The target is a glyoxalase-like domain from Nocardia africana, and the binder is a designed minibinder of 94 residues.

Target sequence: MQVLRTYARVYTSNLETTTAALTAATGVRVGMQFDMPNGLRLASIGQILIVAGDDTILAPYRATQATVIVDDLDQFHAALLTSGADIVREPQTVPTGRNLTARLTPEVQIEYVEWDKAQWQRINAAAPSAD

Starting binder sequence: SREERMEEELREKYEEVMFFITFVVNIMNEMAQQKMEKVIKRVKKIEDEEEREEKIEEAKEEIKEEMEENYEEMMEKVEEQREEEIEEIKEEFE

Predicted starting complex, target first:
């Protein structure tokens, strides 16, 4: 039972100001960016995941503070249940694998993700060979 | 070697892309759940049980189609950006 990666979620009403400040503070440039149809704007800077929008649009998402990539979602699910955590979103299959969201305390909510290794392997197969 | 360094940068970029795709997919799931919660709250005001159930099923199909379209659009843009950044990495190492 192992956490492989940890990503912080940052919520902001101003994507450009936030990405500029983070780039200046870390030296890491914006990696990827995608604008959602509902008005959310998503971006990454290293292991920081940025959710941008106005306060009304952001409100339903703010409870989730981080995403962790794990080796075995079922083991983490069982451990969370044993510890008395509240499973806010049950384990479910998505294109990237499986995920769940748990509220560990009234103030701490974490998303847990297990990659679908076959799907990730197919995505990575498009990587070109170095010459 | 130079080739080994370039391959490591390419691997790191593909891993970064995998994490971003994961992030967007998770936000899409949260968005779908938010939309469904709003539908359920709205249809509670409808007294006719058959009409309520029909509207719930219609909403499920509409939300599913919307998320599938959003996923396809996201993948197209992310793959395009990945290709551009991979080309930039290769040019950096000549």
């Amino acid at each position: 039972m192992q956490v492989l990666r940890t990503y912080a979620r940052v919520y902001t009403s101003n994507l450009e100001t936030t990405t500029a400040a983070l780039t200046a503070a870390t030296g890491v440039r914006v990696g990827m960016q995608f604008d959602m149809p509902n008005g959310l704007r998503l971006a990454s800077i290293g292991q920081i995941l940025i959710v941008a929008g106005d306060d009304t649009i952001l409100a339903p998402y703010r409870a989730t503070q981080a995403t962790v990539i794990v080796d075995d979602l079922d083991q983490f699910h069982a451990a969370l249940l044993t510890s008395g955590a509240d499973i806010v979103r049950e384990p479910q299959t998505v294109p990237t694998g499986r995920n769940l969201t748990a509220r560990l305390t009234p103030e701490v909510q974490i998303e847990y993700v297990e990659w679908d290794k076959a799907q990730w392997q197919r995505i990575n197969a498009a990587a070109p060979s170095a010459d | 070697s130079r080739e080994e360094r370039m391959e490591e940068e390419l691997r790191e970029k593909y891993e970064e892309v995998m994490f971003f795709i994961t992030f967007v997919v998770n936000i899409m799931n949260e968005m779908a759940q938010q939309k469904m919660e709003k539908v359920i709250k709205r249809v509670k005001k409808i007294e006719d049980e058959e009409e309520r159930e029909e509207k719930i099923e219609e909403a499920k199909e509409e939300i599913k189609e919307e998320m599938e379209e959003n996923y396809e659009e996201m993948m197209e843009k992310v793959e395009e950006q990945r290709e551009e950044e991979i080309e930039e990495i290769k040019e950096e190492f000549e």

Every structure and every binding effect described here is a computational prediction; nothing was measured in an experiment.

The first mutant carries Ile21Val/Ile27Met, and the reference it is compared with is the starting design. Outcome of the pair: it is predicted to leave the complex with the target about as it was. Both positions lie on the binder's first helix. Val21 settles against the target's Thr96, which Ile21 only grazes. Met27 keeps the contacts of Ile27 with the target's Leu42 and Tyr61 and also reaches Met36 and Val51. One nonpolar side chain replaces another at each site, which probably explains why so little changes. The reference stays.

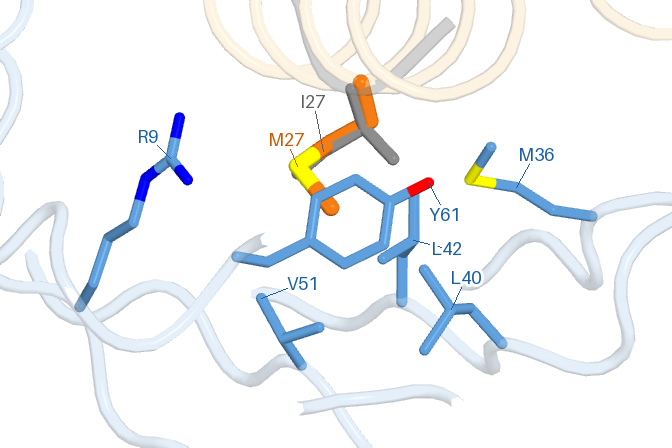
Close-up of Ile27Met, with the old side chain in gray, the new one in orange and target residues including Met36, Leu42, Val51 and Tyr61 in blue. In every panel, a dashed line is a polar contact in that particular model; some don't hold up in repeat predictions, and the text doesn't count them.

The next mutant combines Tyr14Leu/Met18Val/Thr22Phe/Phe23Thr, all on the first helix. Scored on predicted binding, the verdict is a large loss. In the reference, Phe23 lies against the target's Leu42, Leu49 and Val51; Thr23 keeps only Leu49. Val18 gives up Trp115, holds Trp120 and gains Ile123. Phe22 trades Val113 for Thr96 and Trp115, while Leu14 leaves Ala127 and Pro128 for Ile123. A small, partly polar threonine probably fills a greasy site poorly, but four edits arrive together and none can be blamed alone. The reference stays.

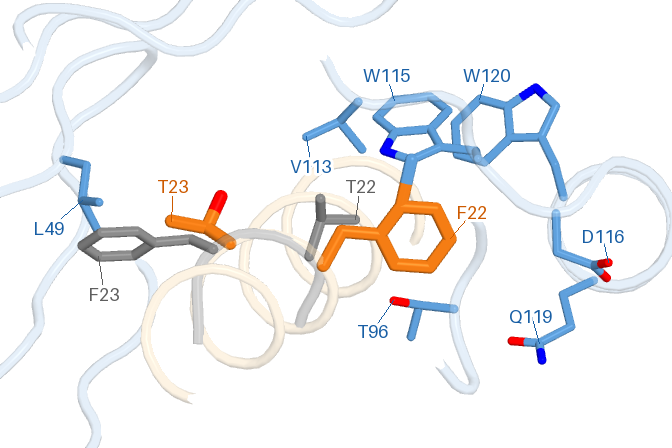
Close-up of Thr22Phe and Phe23Thr, with target residues including Leu49, Thr96, Val113 and Trp115.

Now take Phe23Leu/Glu73Ser/Gln81Arg/Ile86Leu, one edit on the first helix and three on the second. For this mutant, predicted binding to the target is plainly lower. Leu23 keeps Leu49 but loses Leu42 and Val51. Arg81 still touches Met32, yet the hydrogen bond from Gln81 to the backbone of Gly31 is gone. Leu86 no longer meets Pro128, and Ser73, like Glu73, only brushes Phe34. Elsewhere, the binder's Gln34 loses its hydrogen bond to Tyr61. Leucine has no aromatic ring, so it may cover the nonpolar strands less fully, though the other edits could share the cost. The reference stays.

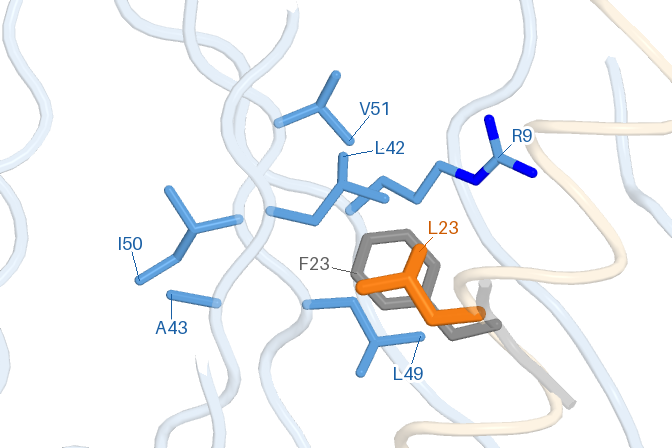
Close-up of Phe23Leu, with target residues including Leu42, Leu49, Ile50 and Val51.

Glu3Asp/Glu16Asp shortens two acidic side chains on the first helix without changing their charge. Think of it as a neutral pair of edits for predicted binding. Asp3 loses the contact of Glu3 with Ala130, and Asp16 gives up a glancing touch on Gly31, Met32 and Ser44. Meanwhile Val25 gains Pro95, Met28 gains Phe34 and Asn29 gains Val94. The contacts given up are slight, so their loss is probably cheap. The reference stays.

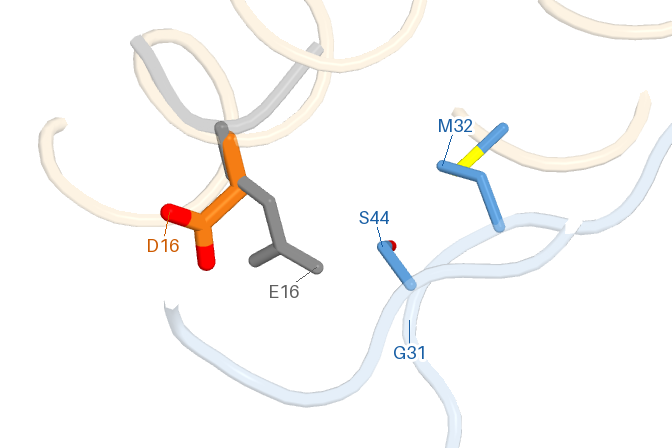
Close-up of Glu16Asp, with target residues Gly31, Met32 and Ser44.

The next mutant, Val25Ala/Lys90Val, has one edit on each helix. With both introduced, the predicted affinity of the binder for the target holds about steady. Val25 rests against Val94 and Thr96, which Ala25 merely grazes. Lys90 skims Pro128, and Val90 does not reach the target. Around them, Thr22 gains Thr96, Asn26 gains packing with Asn99 and Asn29 gains Val94. These neighboring contacts may make up for the smaller alanine. The reference stays.

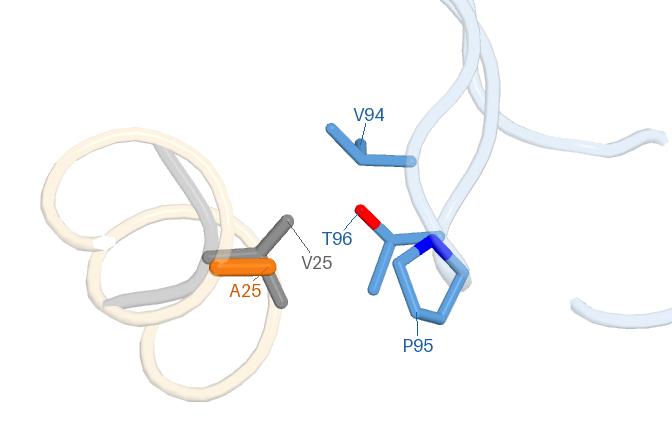
Close-up of Val25Ala, with target residues Val94, Pro95 and Thr96.

Leu10Met/Tyr71Phe also touches both helices. Outcome of the pair: the modelled complex with the target is essentially unchanged. Met10 makes a firmer contact with Pro128 than Leu10 does, and Phe71 sits against Pro95 just as Tyr71 does. The tyrosine's hydroxyl makes no recorded bond to the target, so removing it probably costs little. The reference stays.

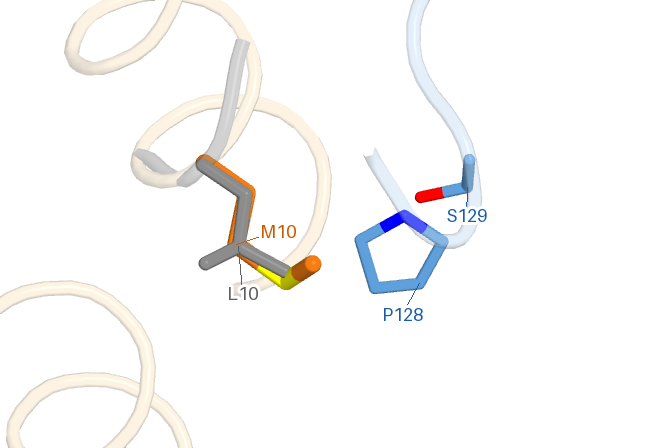
Close-up of Leu10Met, with target residues Pro128 and Ser129.

Phe19Gln/Met31Glu replaces two nonpolar side chains on the first helix with polar ones. Scored on predicted binding, the verdict is a gain. Phe19 lies against Tyr7, Ile69 and Trp115; Gln19 keeps Tyr7, drops the other two and picks up Leu49. Met31 packs against Met36 and Asn38, whereas Glu31 stays beside Asn38 and forms a hydrogen bond with it. A polar partner plausibly suits the polar Asn38, but the two edits are not separated, so the credit is shared. Gln19 and Glu31 are carried forward in the new reference.

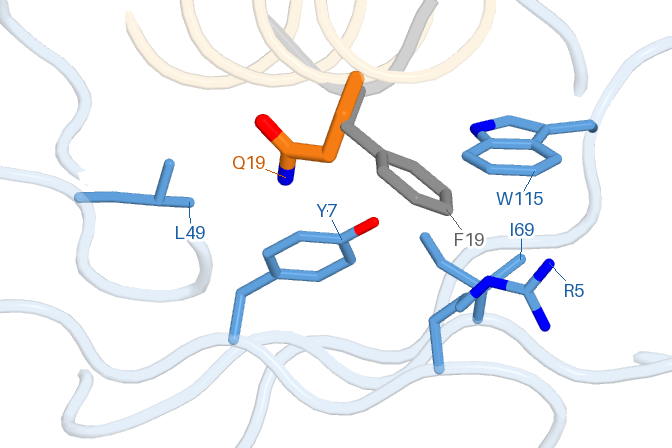
Close-up of Phe19Gln, with target residues including Tyr7, Leu49, Ile69 and Trp115.

On that reference, the next mutant adds Glu15Gln/Met74Phe. For this pair, predicted binding to the target is about steady. Glu15, on the first helix, forms a salt bridge with the target's Arg5; the uncharged Gln15 only grazes that arginine. On the second helix, Phe74 meets Phe34 as Met74 does. The salt bridge may contribute little overall, or Phe74 may offset its loss; the pair cannot tell us which. The reference stays.

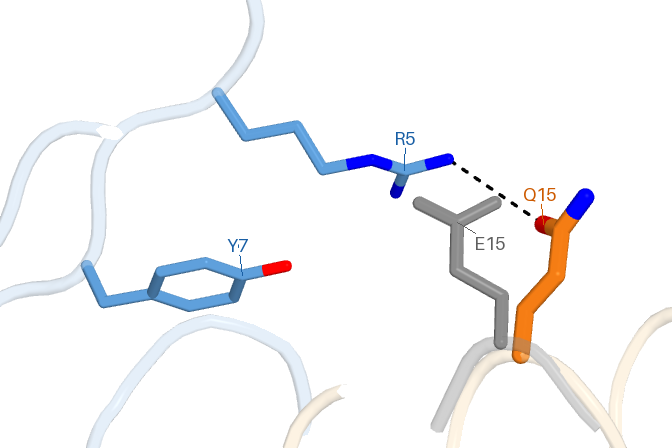
Close-up of Glu15Gln, with target residues Arg5 and Tyr7.

Glu15Arg/Phe20Tyr/Gln33Phe/Gln34Tyr makes four changes along the first helix. Think of this combination as a plain downgrade to predicted binding. Arg15 swaps a salt bridge with Arg5 for a nearby like charge, although it gains Trp120, Ile123 and a hydrogen bond to Asn124. Tyr20 keeps the nonpolar contacts of Phe20 and adds hydrogen bonds to the backbone of Gln33, Phe34 and Leu42. Phe33 still covers Arg89, while Tyr34 keeps Pro60 but loses its packing and hydrogen bond with Tyr61. Repulsion between the two arginines may contribute, but the bundle hides each edit's share. The reference stays.

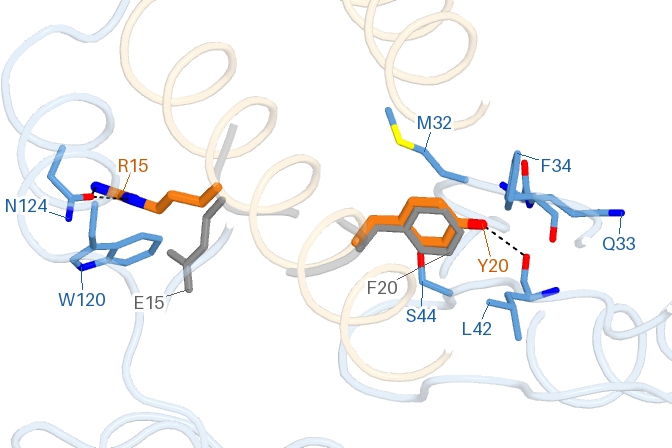
Close-up of Phe20Tyr and Glu15Arg, with target residues including Phe34, Leu42, Trp120 and Asn124.

Lys13Ala/Val17Met/Glu31Lys/Glu73Val spreads over both helices. With these edits introduced, the predicted affinity for the target holds about steady. Lys31 loses the hydrogen bond of Glu31 to Asn38 but still packs against it. Met17 keeps Met32, Val73 only brushes Phe34 as Glu73 does, and position 13 has no target contact before or after. Asn38 is uncharged, so it may accept a neighbor of either sign. The reference stays.

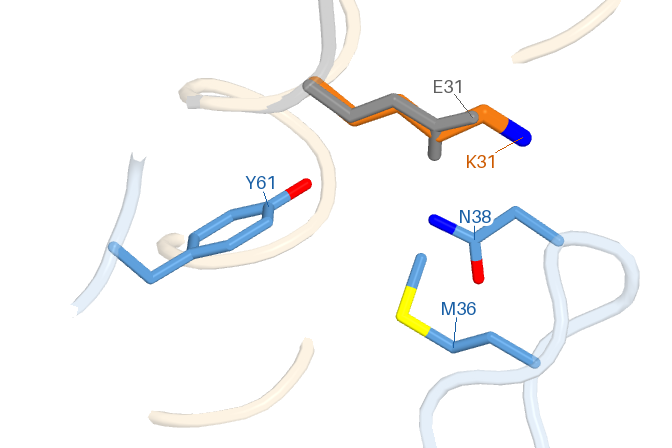
Close-up of Glu31Lys, with target residues Met36, Asn38 and Tyr61.

The next mutant is Met18Phe/Ile21Ser/Glu30Asn/Asn70Asp. Outcome of the set: the complex with the target is predicted to stay about as stable. Met18 touches Trp115 and Trp120; Phe18 keeps Trp115 and adds Thr96, Gln119 and Ile123, but leaves Trp120. Ser21 now only grazes Thr96. Asn30 gives up the salt bridges of Glu30 with Arg9 and Arg89, though it still packs against Tyr61 and Arg89. Asp70 barely meets Pro37. The broader contact of Phe18 may balance the lost charge pairing, but the set does not separate them. The reference stays.

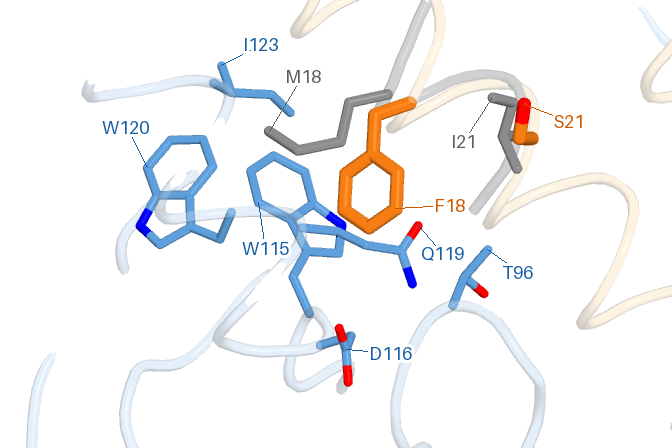
Close-up of Met18Phe and Ile21Ser, with target residues including Thr96, Trp115, Gln119 and Ile123.

Phe20Tyr/Lys90Glu pairs an edit at the center of the first helix's contact surface with one near the end of the second. Scored on predicted binding, the verdict is a plain loss. Tyr20 keeps Met32, Gln33, Phe34, Leu42 and Ala43, adds Ser44, and forms hydrogen bonds to the backbone of Phe34 and Leu42. Glu90 loses the contact of Lys90 with Pro128, and Val25 loses Thr96. The contacts at position 20 do not explain the drop; the cost of burying a polar hydroxyl is one possibility, and the charge reversal at 90 is another. The reference stays.

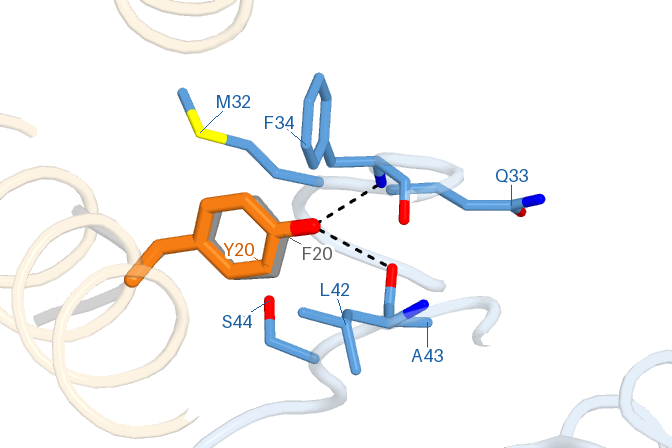
Close-up of Phe20Tyr, with target residues Met32, Gln33, Phe34, Leu42, Ala43 and Ser44.

Consider Lys13Glu/Met18Leu/Phe23Leu/Val78Asp. For this mutant, predicted binding to the target is far lower. Leu23 keeps Leu49 and picks up Tyr7 and Thr67, but loses Leu42, Ile50 and Val51. Leu18 drops Trp115, keeps Trp120 and gains Ile123. On the second helix, Asp78 still sits against Met32, now with a charge beside a nonpolar side chain, and Glu13 reaches nothing on the target. Loss of the aromatic ring at 23 is a likely contributor, but not one this bundle can isolate. The reference stays.

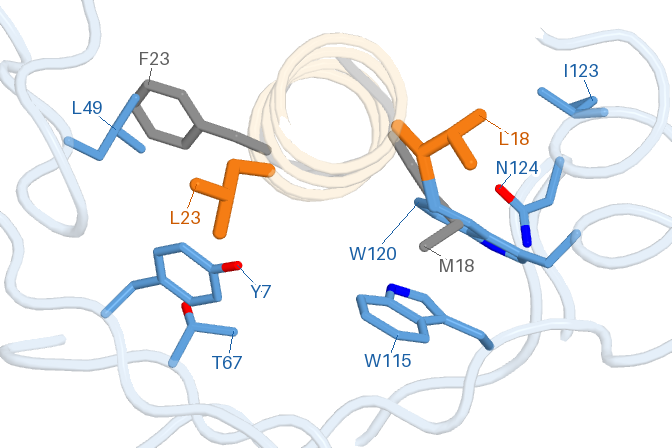
Close-up of Phe23Leu and Met18Leu, with target residues including Tyr7, Leu49, Trp115 and Trp120.

Glu30Tyr/Glu73Phe puts an aromatic ring in place of an acid on each helix. Think of it as a neutral change for predicted binding. Tyr30 loses the salt bridges with Arg9 and Arg89, yet it still packs against Tyr61 and Arg89, adds Pro60 and forms a hydrogen bond to that proline's backbone. Phe73 now packs against Phe34, which Glu73 only brushes. The new aromatic contacts may compensate for the lost charge pairing. The reference stays.

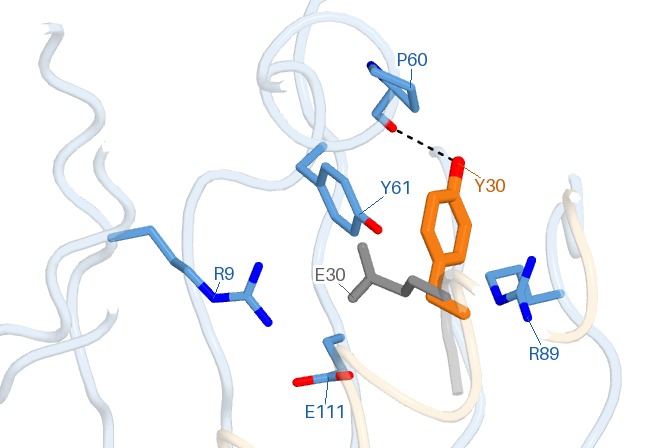
Close-up of Glu30Tyr, with target residues Arg9, Pro60, Tyr61, Arg89 and Glu111.

Glu15Gln/Met18Phe/Asn26Ser/Met75Leu comes next, with three edits on the first helix and one on the second. With them introduced, the predicted affinity of the binder for the target rises. Gln15 leaves the salt bridge with Arg5 and instead meets Trp120 and Ile123, with a hydrogen bond to Asn124. Phe18 keeps both tryptophans, Trp115 and Trp120, and adds Thr96, Gln119 and Ile123. Ser26 keeps the hydrogen bond to Glu111 but loses the one to Asn99, and position 75 has no target contact either way. The larger aromatic surface at 18 is a plausible source of the gain, but the four edits are not separated. All four join Gln19 and Glu31 in the new reference.

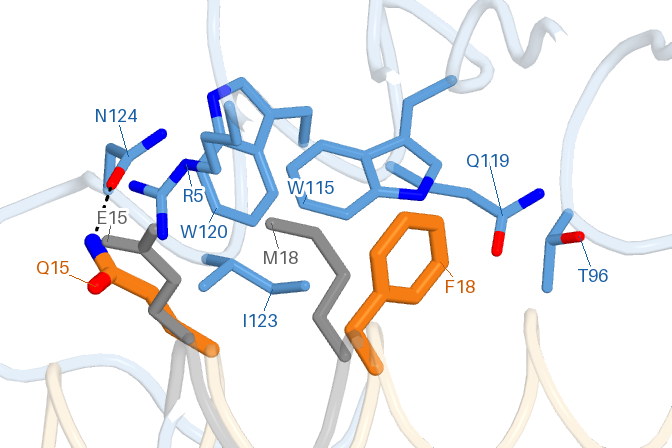
Close-up of Met18Phe and Glu15Gln, with target residues including Trp115, Trp120, Ile123 and Asn124.

Against that reference, Thr22Ser/Gln34Ile changes two more positions on the first helix. Outcome of the pair: the predicted complex with the target is about unchanged. Ser22 keeps Thr96 and the hydrogen bond to Trp115, and exchanges packing on Val113 for packing on Trp115. Ile34 loses the hydrogen bond of Gln34 to Tyr61 but still covers Pro60 and Tyr61. The packing that remains probably carries most of what these positions offer. The reference stays.

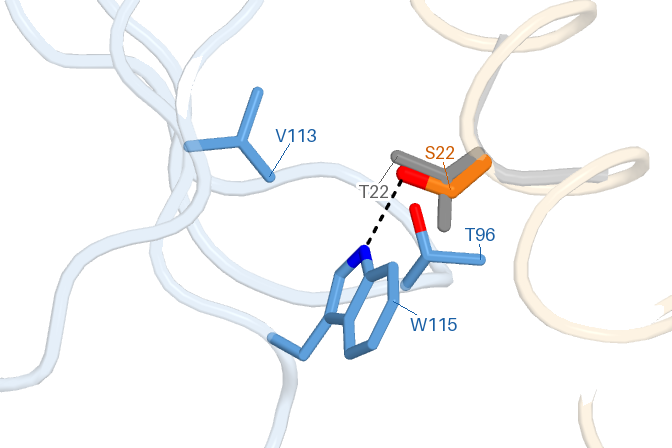
Close-up of Thr22Ser, with target residues Thr96, Val113 and Trp115.

The best design overall is therefore the one carrying Glu15Gln, Met18Phe, Phe19Gln, Asn26Ser, Met31Glu and Met75Leu. It is predicted to bind far better than the starting design, and its modelled interface is a confident one.

Final binder sequence: SREERMEEELREKYQEVFQFITFVVSIMNEEAQQKMEKVIKRVKKIEDEEEREEKIEEAKEEIKEEMEENYEEMLEKVEEQREEEIEEIKEEFE

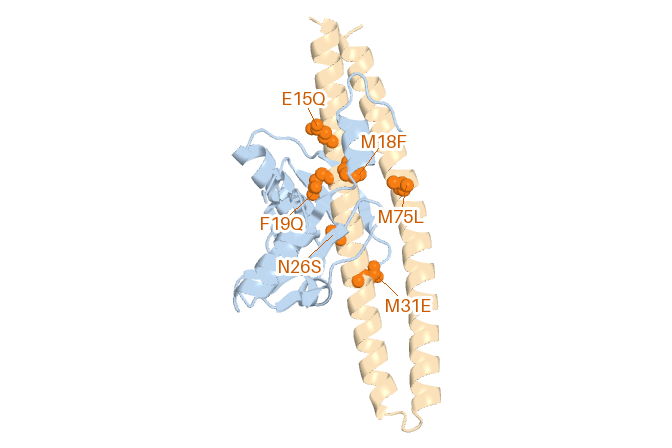
The whole final complex, with the target in pale blue, the binder in pale orange and the side chains that differ from the start as orange spheres.

What does this target want from a binder? The predictions favor a first helix that carries most of the interface, with a nonpolar, largely aromatic core. Keep phenylalanine at 23, against Leu42, Leu49, Ile50 and Val51: every mutant that replaces it, with leucine or threonine, is predicted to lose, though always alongside other edits. Keep phenylalanine at 20 too, since both mutants with tyrosine there fall despite extra hydrogen bonds. At 18, a large side chain facing Trp115 and Trp120 looks best; phenylalanine appears in a gain and in a neutral result, while valine and leucine appear only in large losses shared with changes at 23.

Around that core, polar side chains have a place. Glutamine at 15 is tolerated or better, whereas arginine, close to the target's Arg5, appears in a losing bundle. Glutamine at 19 and glutamate at 31 arrive together in a gain, and lysine at 31 also seems acceptable. Position 30 accepts glutamate, asparagine or tyrosine, so its salt bridges appear useful but replaceable. Positions 21, 25 and 27 tolerate modest changes in size.

On the second helix, swaps at 71, 73 and 74 that keep or add nonpolar contact with Pro95 or Phe34 look harmless. A charge at 78, beside Met32, is best avoided, though the evidence comes from one bundle. Above all, the predictions favor protecting the aromatic core before chasing an extra hydrogen bond or salt bridge at the rim.